Student: The target is the DUF1573 domain-containing protein from Chitinophaga pinensis: MKPLYTCLLMMLWSLAVTAQKKSDPKIIGKAKFLMTEVNFNNLPANKPYVGLIMFINVSKEPLTILEINNECSCFTASPREKVIYPNEKGIITYKVDNPPKGSIRKKSFIRFKEMKEPVGIVVRGRFI

The starting nanobody, numbered sequentially, is: QVQLQESGGGLVQAGGSLRLSCAASGSISSISSNGWYRQAPGKLRELVAAISSQGKTYYADSVKGRFTISRDNAKNTVYLQMNSLKAEDTAVYYCNADLFVGDILGDYWGQGTQVTVSS

Here is the predicted structure of the unmutated complex.
Amino acid sequence: MKPLYTCLLMMLWSLAVTAQKKSDPKIIGKAKFLMTEVNFNNLPANKPYVGLIMFINVSKEPLTILEINNECSCFTASPREKVIYPNEKGIITYKVDNPPKGSIRKKSFIRFKEMKEPVGIVVRGRFI
Amino acid sequence: QVQLQESGGGLVQAGGSLRLSCAASGSISSISSNGWYRQAPGKLRELVAAISSQGKTYYADSVKGRFTISRDNAKNTVYLQMNSLKAEDTAVYYCNADLFVGDILGDYWGQGTQVTVSS
């Protein structure tokens, strides 16, 4: 007996699994991050890049950013406000400092006073 | 100099609709996010809706399903479509933009537009 039905089922399962999107908004503890990953697809190398990541305090209490731990100086993130009141937006600015040609994947970790675990934000991409 | 100009406010009967617009002008390198805030008399200013540069949106619970934020990048204009308006939506509505001039992020606000919902 040939495994023809098995191959078809594997294709259907593969398509369903790959439909998941990591850039969708998600709640992490007391904050709703509109994204936690920034992806640079084939952008010019050796130029600085700046941007922001936005979250909303979806709790009933203030959120306090104690620190942001950057993996390297090549990707740095800073809070605009250190205290984010309920239902207000929080802004994390970031800079990718003149990335060389090639691929990067770098992390920064946001430590909130009111949350046990830090929140990871990721920059990834390819620079050409 | 960056300027934000709101338009589209006014008086409307309950159950009606309004569309607010906010046009950004000046020396702008990029717009990273937009928001609409409102402040009713005697109340704190509250975030109503926000949209990121990637088009991800947020809505306050009080307006979900009734209000829609959108953006036209070619015109540097953000919109707030307000449907099924209620008396409690009466407020001054403020446009907000987080945008870069060069590599410096700025926080910009319009002067506000009055929305009044009558019974």
């Amino acid at each position: 007996m040939k495994p023809l039905y098995t191959c078809l089922l594997m294709m259907l399962w593969s398509l369903a699994v790959t439909a998941q999107k990591k850039s969708d908004p998600k709640i992490i503890g007391k904050a709703k991050f509109l994204m936690t990953e920034v992806n640079f697809n084939n952008l010019p190398a050796n130029k600085p890049y700046v941007g922001l990541i936005m979250f909303i305090n979806v709790s009933k209490e203030p959120l306090t950013i104690l620190e942001i731990n950057n993996e390297c100086s090549c990707f740095t993130a800073s809070p605009r406000e250190k205290v984010i009141y309920p239902n207000e937006k929080g802004i994390i600015t970031y800079k990718v400092d003149n990335p060389p040609k090639g691929s990067i994947r770098k992390k920064s970790f946001i430590r909130f006073k009111e949350m046990k675990e830090p929140v990871g934000i990721v920059v990834r991409g390819r620079f050409i | 100099q960056v300027q934000l100009q709101e338009s589209g406010g006014g008086l409307v009967q309950a159950g009606g609709s309004l569309r607010l617009s906010c046009a950004a002008s000046g020396s702008i390198s990029s717009i990273s996010s937009n928001g609409w805030y409102r402040q009713a008399p005697g109340k704190l200013r509250e975030l109503v809706a926000a949209i990121s540069s990637q088009g991800k949106t947020y809505y306050a619970d009080s307006v979900k399903g009734r209000f829609t934020i959108s953006r036209d990048n070619a015109k540097n204009t953000v919109y707030l479509q307000m449907n099924s308006l209620k008396a409690e939506d009466t407020a001054v509505y403020y446009c907000n933009a987080d945008l870069f001039v060069g590599d410096i992020l700025g926080d910009y606000w319009g002067q506000g537009t009055q929305v009044t919902v009558s019974s």

Tutor: Every structure and change in binding discussed here is predicted by computer, not measured.

Student: The first candidate is D98N. Asp98, in the binder's CDR3, forms salt bridges with target Arg80 and Lys89. What happens?

Tutor: It is predicted to bind far worse, with no reliable placement on the target. The amide probably gives up the charge attraction without offering anything in return.

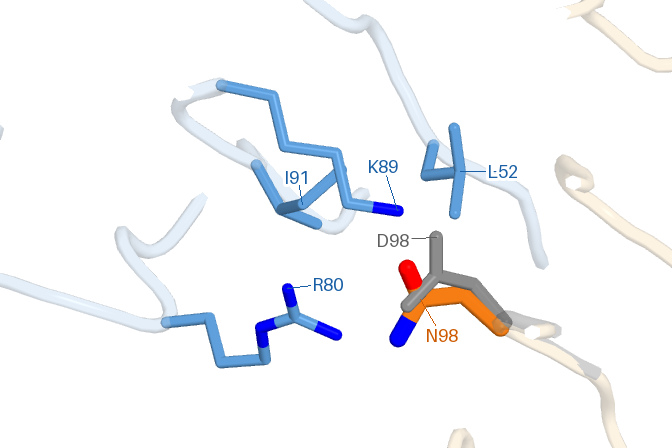
D98N laid onto the earlier pose, with the old side chain gray, the new one orange, and target residues including Arg80 and Lys89 blue. These views use one predicted model apiece and draw its polar contacts as dashes; the discussion ignores those that don't recur across predictions.

Student: And D98E, at the same salt bridges?

Tutor: It ranks lower. Glu98 keeps both bridges and rests against target Lys89 and Ile91, so charge alone is not enough. The longer side chain may fit less comfortably.

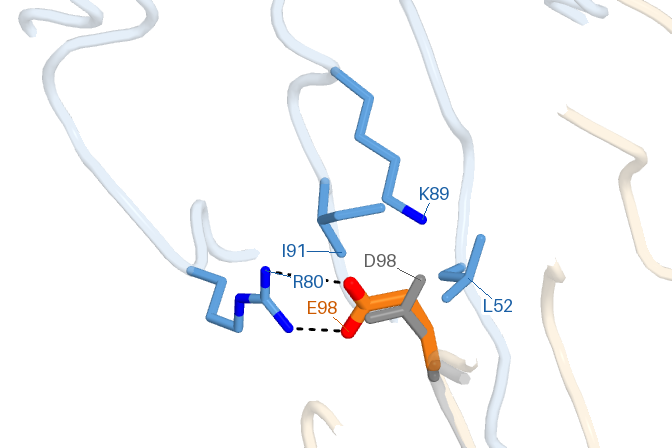
D98E beside target Arg80, Lys89 and Ile91.

Student: What about K56N? This CDR2 lysine touches target Ser23 and Pro25 and pairs with Asp24.

Tutor: Predicted affinity increases, making this the baseline. Asn56 contacts target Lys22, Pro25 and Leu34 and hydrogen-bonds to the backbone of Ser23 and Leu34, while binder Ser52 also meets Leu34. Those short-range bonds seem to outweigh the lost salt bridge.

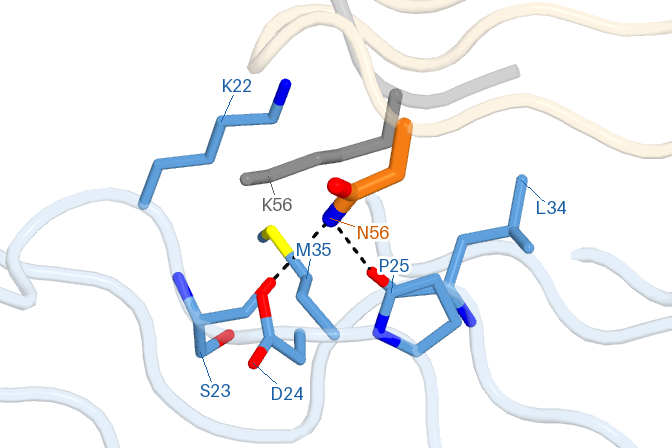
K56N among target Ser23, Asp24, Pro25 and Leu34.

Student: L105V changes a CDR3 leucine lying against target Leu52 and Thr93.

Tutor: The modelled interface improves, and the change is kept. Val105 holds both contacts and adds target Arg80. Binder Ile31 and Ser53 gain contacts as Ser32, Ser33 and Asp103 lose some, so the smaller side chain may let the loops settle differently.

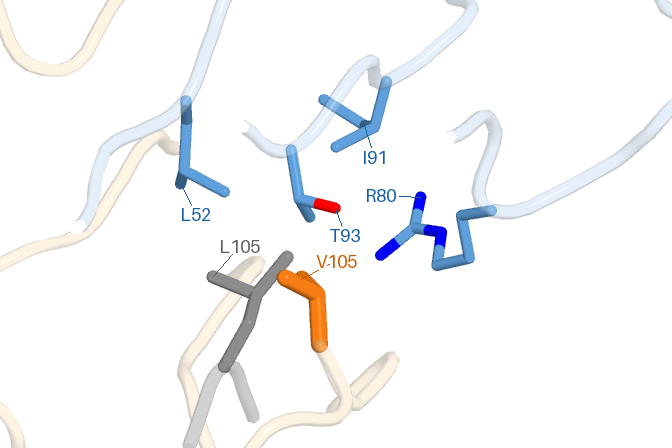
L105V with target Leu52, Arg80 and Thr93.

Student: How does S33N fare? Ser33, in CDR1, only grazes target Leu52, Met54 and Ile91.

Tutor: It is predicted to bind worse. Asn33 leans on target Met54, but binder Ile31 and Ser53 lose their new contacts. A larger polar group may sit poorly on this hydrophobic patch.

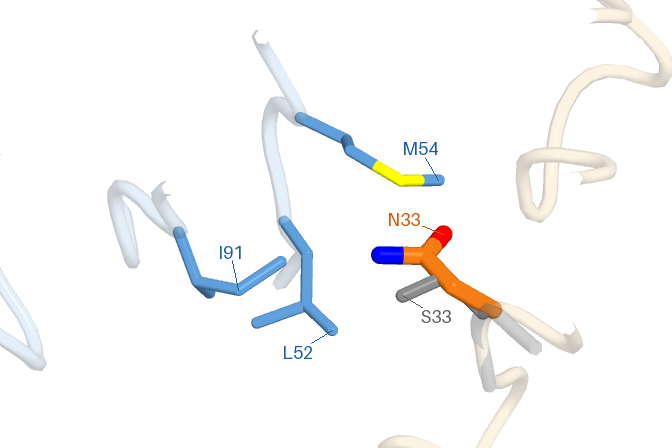
S33N facing target Leu52, Met54 and Ile91.

Student: And S52I, where the CDR2 serine touches target Leu34?

Tutor: This ranks higher and becomes the baseline. Ile52 reaches target Leu34, Met35 and Met54, plausibly burying greasy surface that serine cannot cover. Binder Ile31 and Ser53 lose contacts, while Ser32 regains target Leu52 and Asp103 pairs with target Lys95.

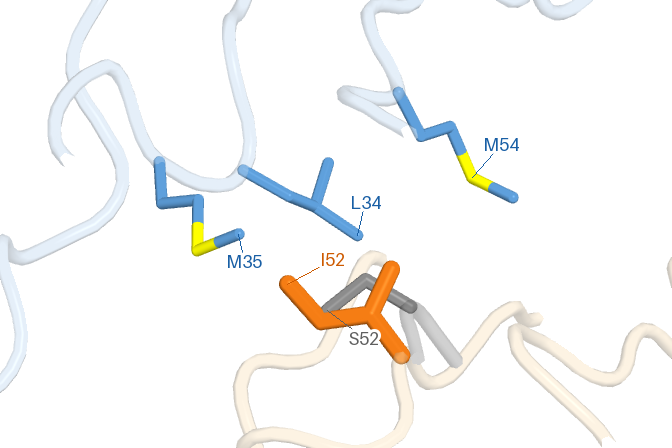
S52I with target Leu34, Met35 and Met54.

Student: What does S33R do? The serine now just brushes target Leu52 and Met54.

Tutor: Predicted affinity decreases sharply, and the complex has no dependable arrangement. As with asparagine, space may be short, and arginine would also bring positive charge near target Lys89.

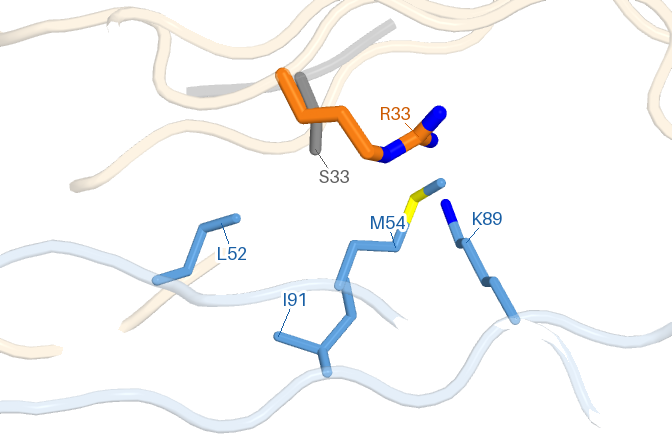
S33R near target Leu52, Met54, Lys89 and Ile91.

Student: G55M adds a side chain in CDR2, where glycine makes slight contact with target Lys22.

Tutor: The modelled interface deteriorates greatly. Met55 lies against Lys22, but despite gains elsewhere, binder Ile52 loses target Met54 and binder Gln54 loses target Met35. The turn may need glycine's backbone freedom.

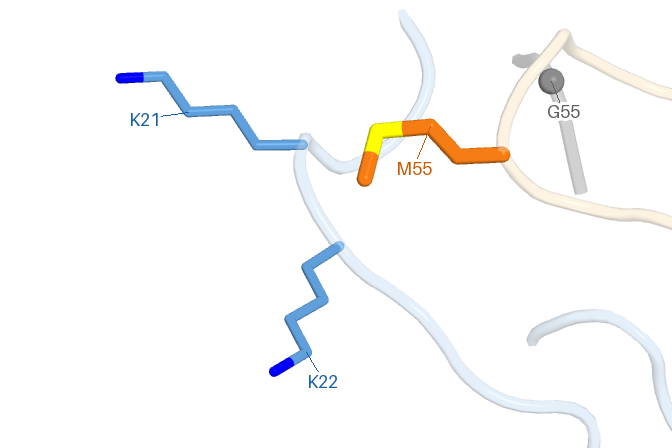
G55M near target Lys21 and Lys22, with the old binder laid onto the new pose.

Student: What about L99A, at a CDR3 leucine with no lasting target contact?

Tutor: It ranks about level, so the baseline stays. Ala99 makes no stable contact either, suggesting this side chain matters little. Binder Phe100, Asp103 and Val105 each drop a contact without evident cost.

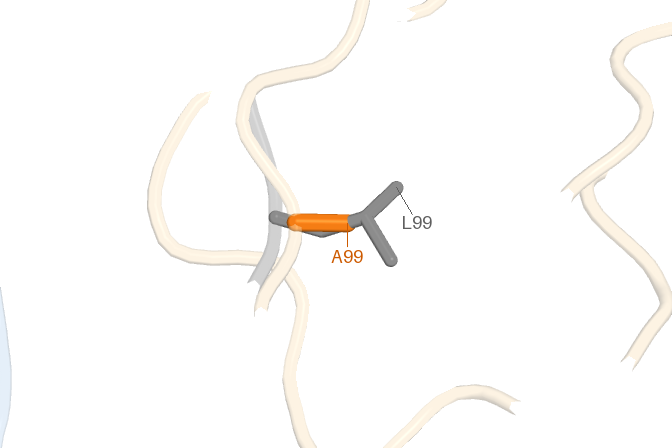
L99A, with no target residue close enough to show.

Student: And S32A? This CDR1 serine rests on target Leu52.

Tutor: Predicted affinity is essentially unchanged. Ala32 makes the same contact, so the hydroxyl appears dispensable.

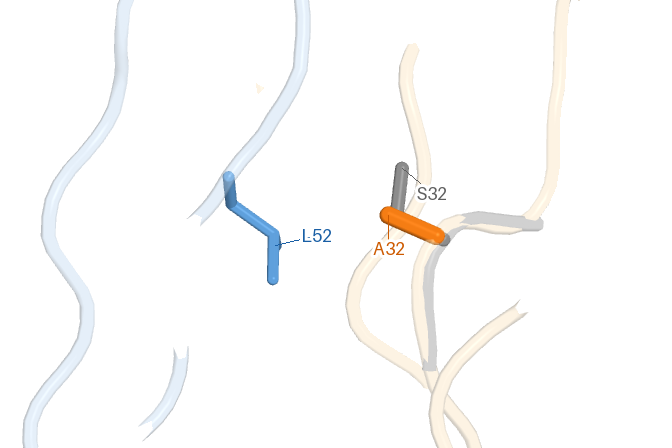
S32A beside target Leu52.

Student: D98L puts a hydrocarbon where aspartate bridges to target Arg80 and Lys89.

Tutor: It is predicted to bind about as well, and is not carried forward. Leu98 nestles against target Leu52, Lys89 and Ile91. Binder Tyr37 now hydrogen-bonds to Lys89, and binder Asp107 pairs with Arg80. Hydrophobic packing and these substitute partners probably compensate for the lost bridges.

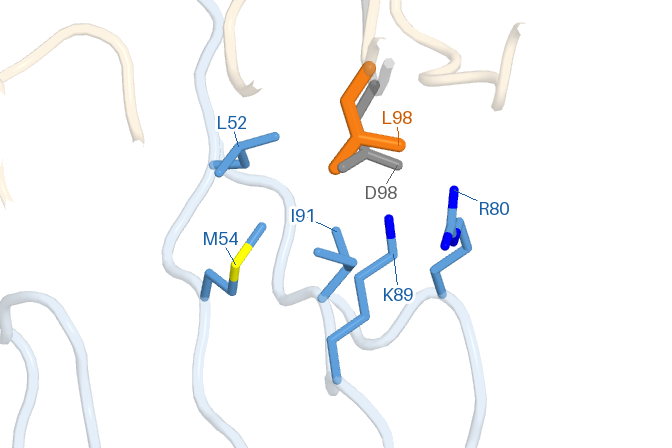
D98L among target Leu52, Arg80, Lys89 and Ile91.

Student: Then D107T? In the baseline, this CDR3 aspartate only skims target Arg80 and Lys89.

Tutor: The modelled interface holds steady. Thr107 hydrogen-bonds to Arg80, perhaps an even trade for a loose charge attraction.

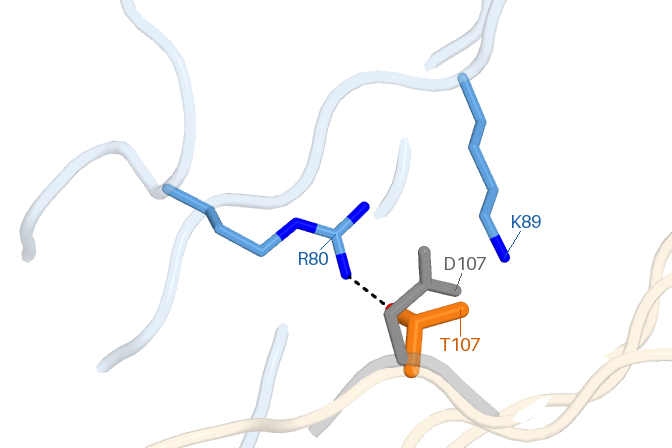
D107T near target Arg80 and Lys89.

Student: How about D98S, again at the bridges to target Arg80 and Lys89?

Tutor: It ranks far lower. Ser98 manages a hydrogen bond to Lys89, and binder Asp107 pairs with both basic residues, yet that is no rescue. Like asparagine, serine offers neither aspartate's charge nor leucine's hydrophobic bulk, which may explain both results.

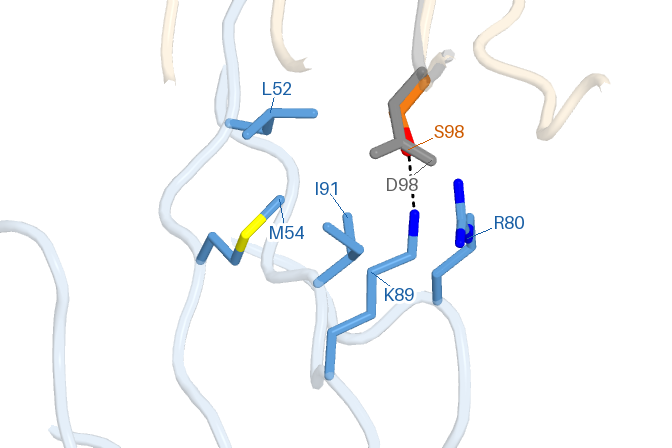
D98S with target Arg80, Lys89 and Ile91.

Student: T57W enlarges a CDR2 residue that lightly touches target Pro25 and Leu34.

Tutor: Predicted affinity decreases. The tryptophan engages them no more closely. Binder Phe100 and Val105 each lose a contact, but they also do so in neutral candidates, so the contacts leave this unexplained.

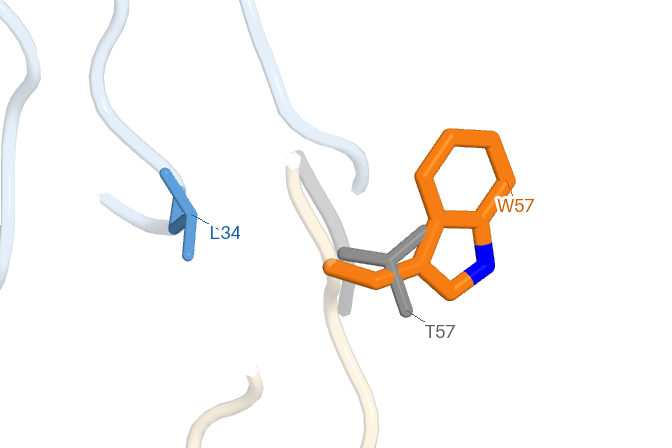
T57W near target Leu34.

Student: And G106V, at a CDR3 glycine on the fringe of target Arg80?

Tutor: It ranks much the same. Val106 finds no persistent partner, so the loop seems to tolerate a side chain without profiting from it.

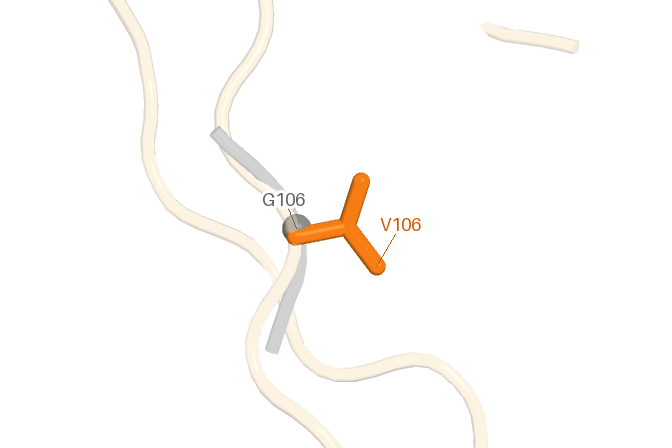
G106V, with the old binder laid onto the new pose and no target residue close enough to show.

Student: What of D103Y? This CDR3 aspartate has a salt bridge to target Lys95.

Tutor: The modelled interface neither improves nor deteriorates appreciably, and the baseline stands. Tyr103 lies against target Pro48 and Val50, apparently exchanging the bridge for packing of similar worth.

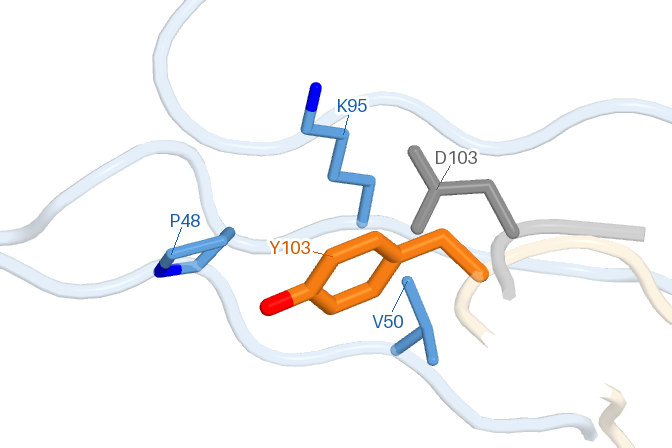
D103Y with target Pro48, Val50 and Lys95.

Student: Y58P replaces a CDR2 tyrosine that contacts target Lys32, Leu34 and Ile56.

Tutor: It is predicted to bind much worse, and the nanobody sits differently. Pro58 touches target Pro25 and Leu34, while binder Asn56 loses Leu34 and binder Ile52 loses target Met54. Both the missing ring and proline's backbone constraint could be responsible.

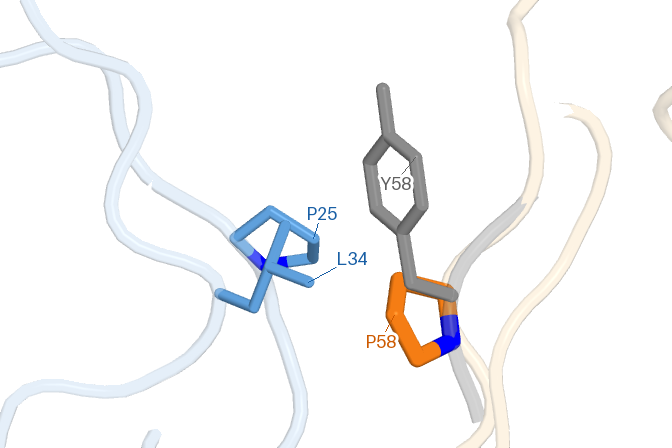
Y58P near target Pro25 and Leu34, with the old binder laid onto the new pose.

Student: And Q54P, where the CDR2 glutamine lies against target Met35?

Tutor: It ranks lower. Pro54 hardly reaches Met35, and binder Ile52 loses that contact too, although binder Asn56 picks it up. Proline may reshape the turn unfavorably.

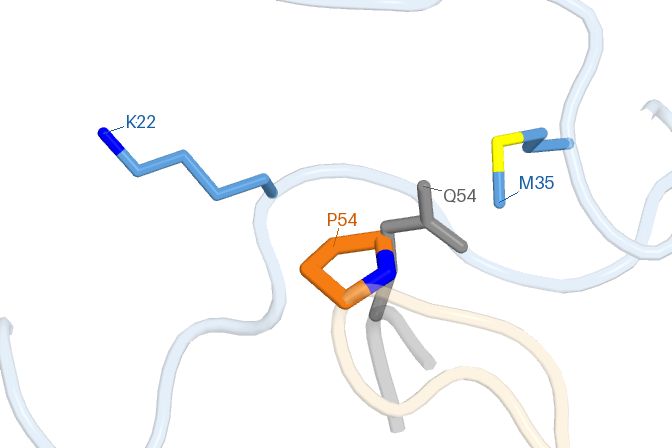
Q54P near target Lys22 and Met35.

Student: Which design is best overall?

Tutor: The one carrying K56N/L105V/S52I. It is predicted to bind far better than the start, with a confidently modelled interface: QVQLQESGGGLVQAGGSLRLSCAASGSISSISSNGWYRQAPGKLRELVAAIISQGNTYYADSVKGRFTISRDNAKNTVYLQMNSLKAEDTAVYYCNADLFVGDIVGDYWGQGTQVTVSS

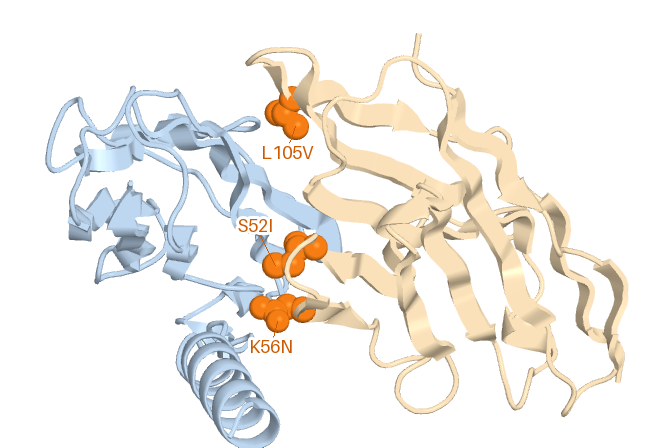
The final complex, with the target pale blue, the binder pale orange and the changed side chains as orange spheres.

Student: So what does this target want from a binder?

Tutor: In CDR2, the predictions favor hydrophobic Ile52 against target Leu34, Met35 and Met54, and a short polar Asn56 bonding to the target backbone. They favor keeping Gln54 against target Met35, a flexible Gly55, and Tyr58 across target Lys32, Leu34 and Ile56.

In CDR3, they favor Asp98 facing target Arg80 and Lys89, with leucine an equal alternative, and a compact Val105 against target Arg80 and Thr93. Binder Asn96 bonds to target Lys89 and binder Phe100 covers target Val50, Gly51 and Thr93, though neither is varied here. Binder positions 32, 99, 103, 106 and 107 each tolerate the one substitution tried.

On the binder, the predictions argue against asparagine, serine or glutamate at 98, larger polar or charged residues at 33, methionine at 55, tryptophan at 57, and proline at 54 or 58.